# Swapping side chains on a minibinder for a TIGR00296 family protein

Target, a TIGR00296 family protein: MLTEEQGEFLVKLARRIIESFVRNEKIEKPKNIKPFMNEKRGVFCTLTKNGKLRGCIGLPYPTHKLVDAVVEAAVGSTQDPRFPSVTEDELKDIKIEISVLTTPKKIDATGEEILEKIKPKEDGLIIKYGFNQGLFLPQVWEELPNKTEFLDHLCLKAGLAPGYWKKPGVEFYGFRVQAFKEK

Starting binder: MSRRERRRRRHRELYALWEEMKEILIKRGIMTEEEIERFEEIMGFPFGEDFTARNLLRIFRFLLKR

Predicted complex (target, then binder):
């Protein structure tokens, strides 16, 4: 779990990276690297403009050092294909939110046992089967509060048929999200 | 071409395919625009790095059964 001070640092980093990128200036990573920055973590960067979604891009799997993931997610959020690229004039109206995922932990469950092991509104979930995997953030529970519907859609996200979560050999990993908003 | 640029090209191609699928779902009265928007929020568009046209077809078949 990151401290509020660490989260504030990531948000300020994201602001600086976004502004440099949008202004066609060199992107410079922090030089003074602290241990939390080297942990591999999933990250999302969400931009809002006047209270509305303006871009949201992330690296959901923990494949990059946290500092690198924030840089990539921040740049990516300005280039979200659902929206035009962010322009310099918009920067003053944009608010940044950095979401940091906890390290996923394997859930000791097979098949229908998973129904008793997941907590709606709290748990993010990864399903894995062979080379197929999918991930839902905890906020997805707001749209899919029913556990079987949540799992069926997660299967689809992973490229699996609905109901595949019941099959032997399917693995589940749980995680949580910390969101840090720009003040 | 950078890794980020390749990822964006793949996403644009999948997005174009998804747009065609959405038009079919609407024209056939299977889903409203609101239902599609809700589904898109759930699935986390744009699709992830490993997502393929085959996976998108599986989703389309699932939605056609509504």
């Amino acid at each position: 779990m990151l401290t509020e001070e660490q989260g504030e640092f990531l948000v300020k980093l994201a602001r600086r990276i976004i502004e440099s990128f949008v202004r066609n200036e060199k992107i410079e990573k922090p030089k003074n690297i602290k241990p939390f920055m080297n942990e591999k973590r999933g990250v999302f960067c969400t931009l809002t403009k006047n209270g509305k979604l303006r871009g949201c891009i992330g690296l959901p799997y923990p494949t990059h050092k946290l500092v690198d993931a924030v840089v990539e997610a921040a740049v990516g959020s300005t280039q979200d294909p659902r929206f035009p690229s962010v322009t310099e004039d918009e920067l003053k109206d944009i608010k940044i939110e950095i979401s940091v995922l906890t390290t996923p932990k394997k859930i000791d469950a097979t098949g229908e046992e998973i129904l008793e092991k997941i907590k709606p509104k709290e748990d993010g979930l990864i399903i894995k089967y062979g080379f197929n995997q999918g991930l839902f953030l905890p906020q997805v529970w707001e749209e899919l509060p029913n556990k079987t519907e949540f799992l069926d859609h997660l299967c689809l996200k992973a490229g699996l048929a609905p109901g595949y979560w019941k099959k032997p050999g399917v693995e589940f990993y749980g995680f949580r999200v910390q969101a840090f908003k720009e003040k | 071409m950078s890794r980020r640029e390749r990822r964006r090209r793949r996403h644009r191609e999948l997005y174009a395919l998804w747009e065609e699928m959405k038009e079919i779902l609407i024209k056939r009265g299977i889903m409203t625009e609101e239902e599609i928007e809700r589904f898109e929020e759930i699935m986390g568009f744009p699709f992830g790095e490993d997502f393929t046209a085959r996976n998108l077809l599986r989703i389309f078949r699932f939605l056609l059964k509504r």

All structures and binding changes here are computed predictions, not measurements.

## 1. M43K

The binder's M43, in helix 2, rests against target H153, L156 and K157, with a backbone hydrogen bond to K157. If it became lysine, would predicted binding suffer?

Result: Yes, severely, and the mutant cannot be placed reliably on the target. Lysine probably puts a positive charge in a greasy spot beside the target's own K157. The starting design remains the incumbent.

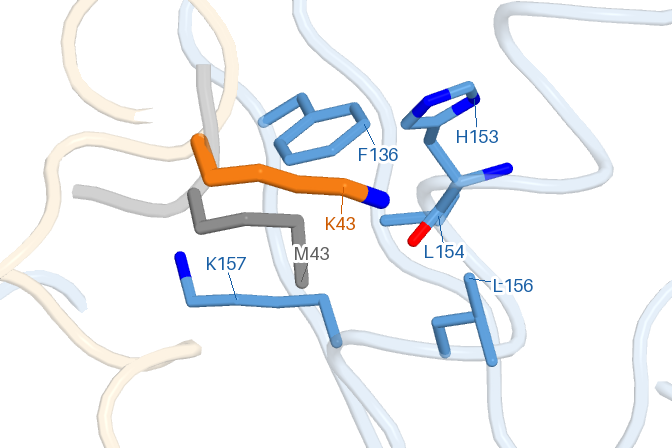
M43K overlaid on the earlier pose near target H153, L156 and K157, with the old side chain gray, the new one orange and target residues blue. These views use one predicted model apiece and draw its polar contacts as dashes; the description keeps to bonds found in a majority of the models.

## 2. F47L

The binder's F47 sits in a loop, without lasting target contact. After F47L, how well is the binder expected to bind?

Result: Better than before. The binder shifts position, and L47 meets target F44. The smaller side chain may let the loop settle more easily in this design. F47L joins the incumbent.

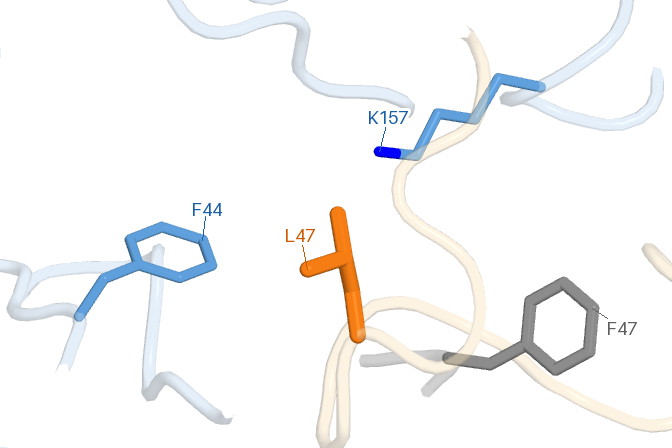
F47L near target F44 and K157, with the old binder overlaid on the new pose.

## 3. R38M

In helix 2, the binder's R38 forms a salt bridge with target E143 and hydrogen-bonds to its backbone. Does R38M improve predicted binding?

Result: No, it falls sharply, and no dependable pose emerges. Methionine has reach but neither charge nor a hydrogen-bond donor, which likely leaves E143 without a partner. R38 stays.

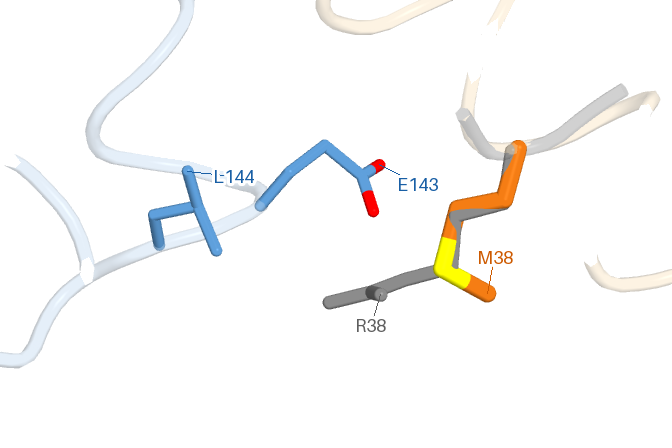
R38M overlaid on the earlier pose beside target E143 and L144.

## 4. Y15V + R38W + P46M + F62W

The binder's Y15 (helix 1) and P46 (loop) both lean on target P81 and R82. Its R38 pairs with target E143, and its F62 (helix 3) touches target L156 and P162. Keep these swaps or toss them?

Result: Toss; predicted binding is far worse, with the binder's placement uncertain. Losing R38 could be enough, given mutant 3, but the swaps cannot be judged separately.

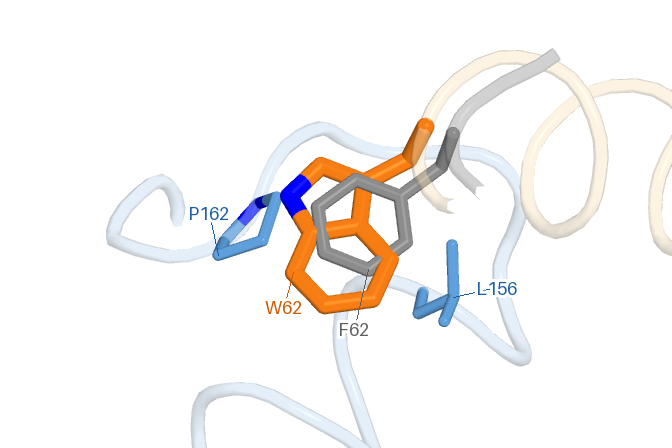
F62W overlaid on the earlier pose near target L156 and P162.

## 5. R38I

Here the binder's R38, partner of target E143, becomes a short, branched hydrophobe. Does the R38I mutant show higher predicted affinity than the incumbent?

Result: No, much lower, again without a trustworthy pose. Flexible and branched nonpolar replacements fare alike, suggesting that arginine's charge and hydrogen bonding are what count. R38 is retained.

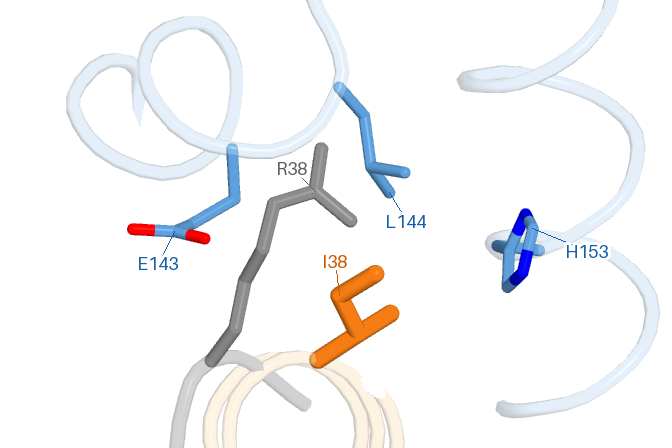
R38I near target E143, L144 and H153.

## 6. R8F

The binder's R8, in helix 1, lies against target Q79. Is R8F neutral for predicted binding?

Result: No, it is beneficial. F8 keeps Q79 and adds target F21, V75 and G76, while the binder's H11 and R12 reach target P81. A ring probably suits this largely nonpolar patch better than a charged chain. R8F is carried forward.

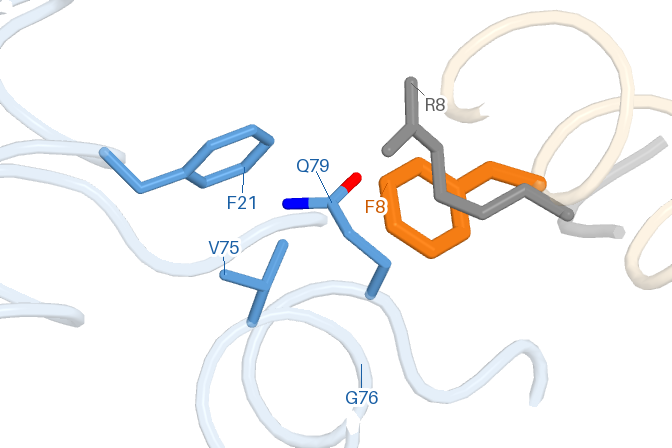
R8F among target F21, V75, G76 and Q79.

## 7. R3E + F8R + I36V + F62Y

The binder's R3 (helix 1) and I36 (helix 2) have no regular target partners. Its F8 covers the patch around target V75, and its F62 touches target L156. If these swaps were made, would predicted binding suffer?

Result: Yes, it would. E3 hydrogen-bonds to target H64, Y62 adds target P162 and V36 stays clear, but R8 holds only Q79, and the binder's H11 and R12 leave P81. Undoing the gain of mutant 6 is the likeliest cause, though the other swaps may contribute. None is adopted.

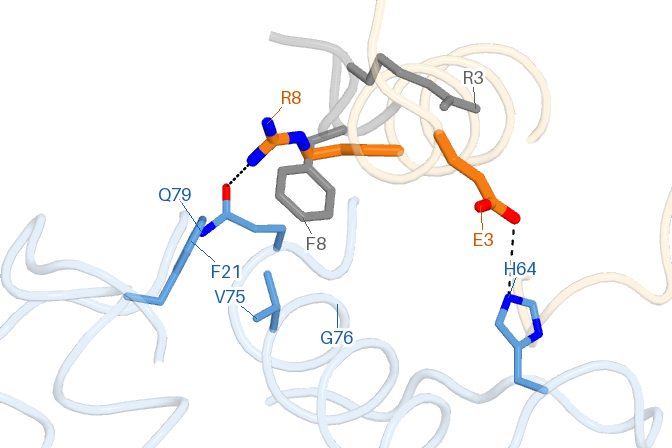
F8R and R3E with target F21, H64, V75, G76 and Q79.

## 8. P46A

The binder's loop residue P46 nestles against target P81 and R82. After P46A, how well is the binder expected to bind?

Result: Less well than before. A46 has no lasting target contact, and new contacts between the binder's D50 and target Y61 do not compensate. Proline probably supplies both packing surface and a stiffer loop, and it stays.

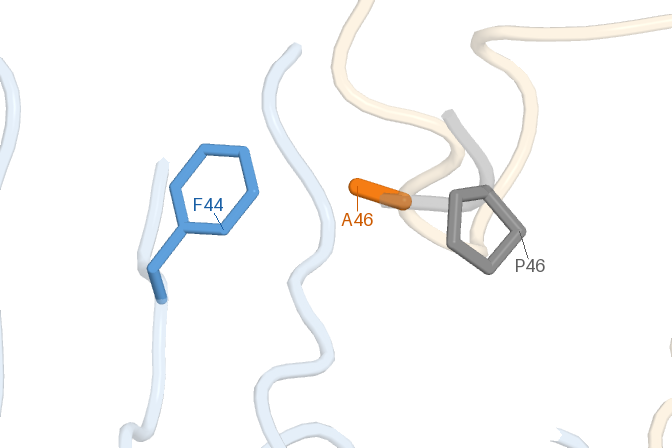
P46A near target F44, with the old binder overlaid on the new pose.

## 9. F8R + M43Y + G44Q + L47F

The binder's F8 sits on the target's V75 patch, and its M43 on target L156 and K157. In the binder's loop, G44 is free of the target, while L47 touches target F44 and C56 and shares a backbone hydrogen bond with target G58. Does this set improve predicted binding?

Result: No, it is far worse. Y43 hydrogen-bonds to target H153 and Q44 touches target L137, but R8 retains only Q79 and F47 loses its hold. Sacrificing nonpolar packing at both 8 and 47 may explain the drop, though no swap is isolated. The incumbent stands.

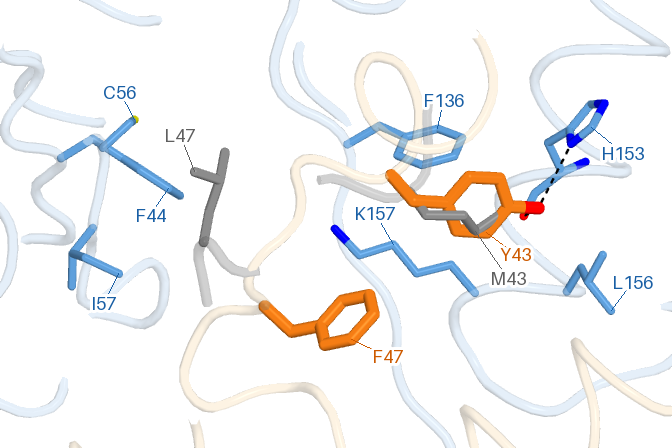
M43Y and L47F with target residues including F44, C56, H153, L156 and K157.

## 10. H11R + F51L + R58Y + F62Y

The binder's H11 (helix 1) touches target P81, and its loop residue F51 has no regular partner. In helix 3, its R58 touches target G159 and hydrogen-bonds to the backbone of target L156, a residue its F62 also touches. Keep or toss?

Result: Keep; predicted binding improves. R11 spans target I57 and P81, and L51 grazes target K157. Y58 lies across target L156, G159 and L160 and hydrogen-bonds to the backbone of A161, while Y62 adds P162. Tyrosine plausibly suits this stretch, offering a ring for packing and a hydroxyl for exposed backbone. The credit belongs to the set, which enters the incumbent whole.

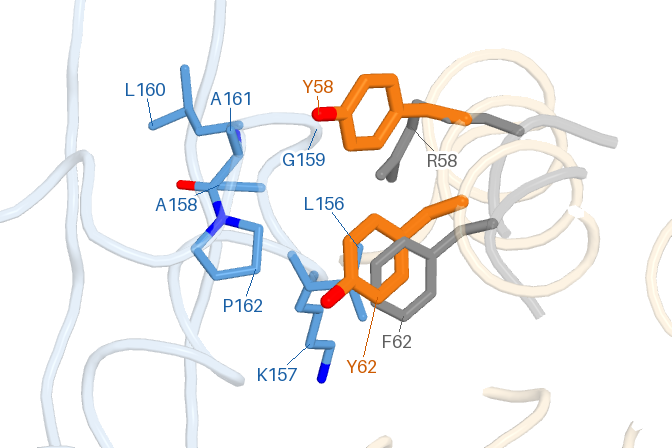
R58Y and F62Y along the target stretch from L156 to P162.

## 11. F8T

The binder's F8 now contacts target F21, V75 and Q79. Does the F8T mutant show higher predicted affinity than the incumbent?

Result: No, far lower. T8 loses the target, the binder moves, and its R4 and R7 give up their salt bridges to target E72. Threonine is probably too small and polar to hold this end of helix 1 in place. F8 stays.

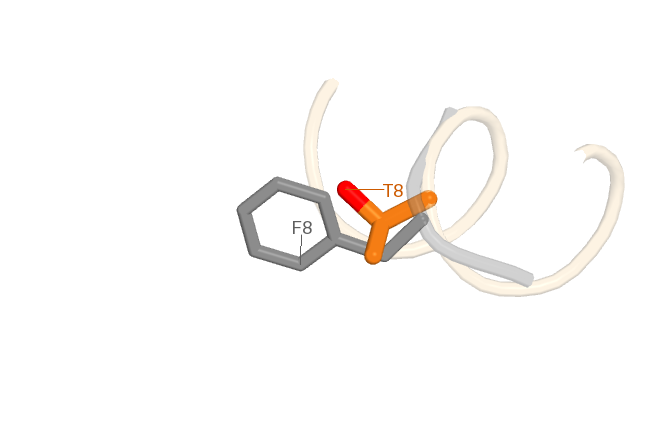
F8T, with the old binder overlaid on the new pose and no target residue near enough to draw.

## 12. Y15R

The binder's Y15 rests on target P81 and R82. Is Y15R neutral for predicted binding?

Result: No, it is highly detrimental. R15 finds no stable partner, the pose changes, and the salt bridges to target E72 break again. Arginine likely forfeits ring packing on P81 while bringing like charge toward R82. The swap is dropped.

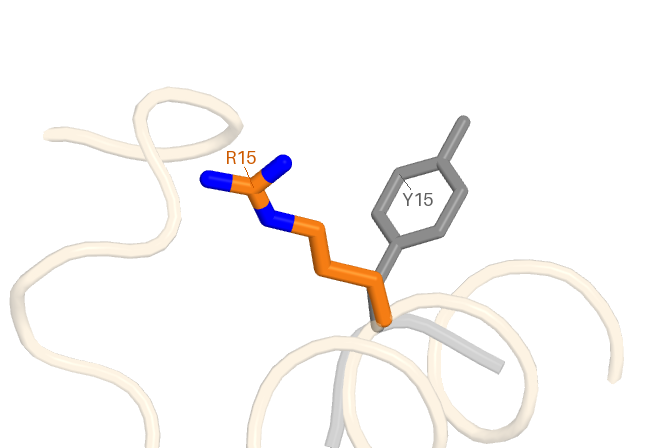
Y15R, with the old binder overlaid on the new pose and no target residue close enough to show.

## 13. L47F

The binder's L47 now only brushes target I57, G58 and R82. If phenylalanine returned, would predicted binding suffer?

Result: No, it would hold about steady. F47 settles against target I57 and R82. Leucine's advantage in mutant 2 therefore seems to depend on the surrounding design. The incumbent keeps L47.

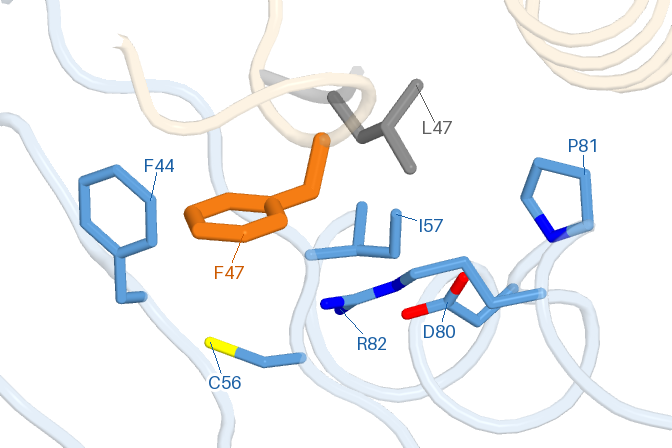
L47F near target F44, C56, I57, D80, P81 and R82.

## 14. I42S + G48N + T52D + Y58R

The binder's I42 (helix 2) fits among target F136, E143, L144 and H153. In its loop, G48 skims target G58 and P60, and T52 has no partner. Its Y58 covers the target from L156 to A161. After these swaps, how well is it expected to bind?

Result: Far less well. S42 keeps only target L144, R58 keeps only G159, N48 touches target F44 and D52 stays free. The binder's R38 also loses target E143. Thinner packing on helices 2 and 3 is a plausible cause, but the blame cannot be divided. The set is discarded.

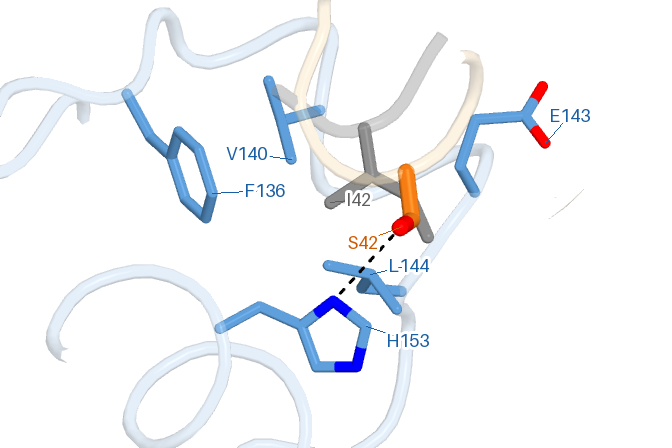
I42S among target F136, V140, E143, L144 and H153.

## 15. F8M

The binder's F8, against target F21, V75 and Q79, becomes a long, flexible hydrophobe. Does F8M improve predicted binding?

Result: No, it stays about the same. M8 touches only Q79, while the binder's R4 gains packing on target E72 and V75. Arginine at 8 also touched only Q79 yet fared worse than phenylalanine, so contacts alone do not explain this. A sizeable, uncharged side chain may be enough. F8 remains.

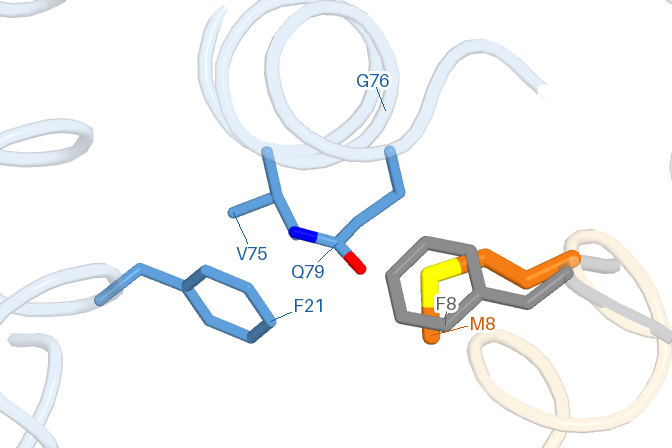
F8M near target F21, V75, G76 and Q79.

## 16. Y15W

The binder's Y15, on target P81 and R82, trades its ring for a larger one. Keep or toss?

Result: Either; predicted binding is essentially unchanged. W15 holds the same partners, suggesting that a flat aromatic face matters more than tyrosine's hydroxyl. The incumbent keeps Y15.

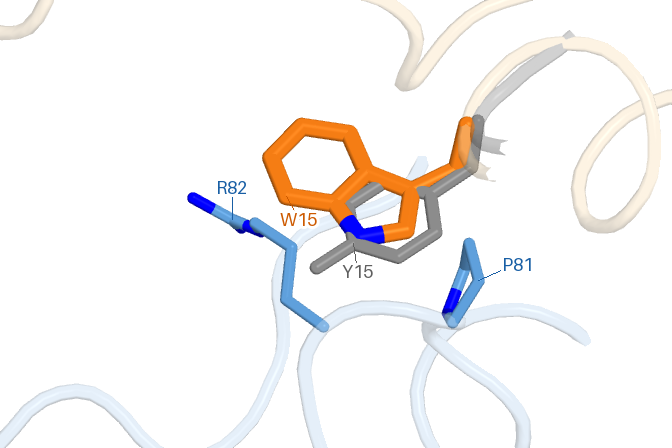
Y15W against target P81 and R82.

## What does this target want from a binder?

The best design is mutant 10, carrying R8F + H11R + F47L + F51L + R58Y + F62Y. It has a confidently modelled interface and is predicted to bind far better than the start.

Final binder: MSRRERRFRRRRELYALWEEMKEILIKRGIMTEEEIERFEEIMGFPLGEDLTARNLLYIFRYLLKR

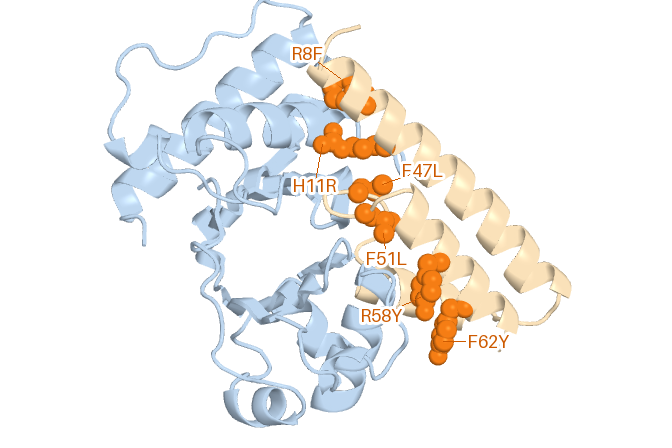
The whole final complex, with the target pale blue, the binder pale orange and side chains that differ from the start as orange spheres.

On binder helix 1, the predictions favor a large nonpolar side chain at 8, phenylalanine or methionine, near target V75 and Q79. They favor an aromatic at 15, tyrosine or tryptophan, over target P81 and R82. The binder's R4 and R7 form salt bridges to target E72, though neither was swapped.

On helix 2, they favor arginine at 38 for target E143 and methionine at 43 for target H153, L156 and K157. The binder's I42 packs alongside, but was changed only within a set. In the following loop, proline is preferred to alanine at 46, while 47 accepts leucine or phenylalanine in the final setting.

On helix 3, tyrosines at 58 and 62 cover the target from L156 to P162, although their support comes only from combined swaps.

The predictions argue against nonpolar replacements for the binder's R38, threonine at 8, and positive charge at 8, 15 or 43.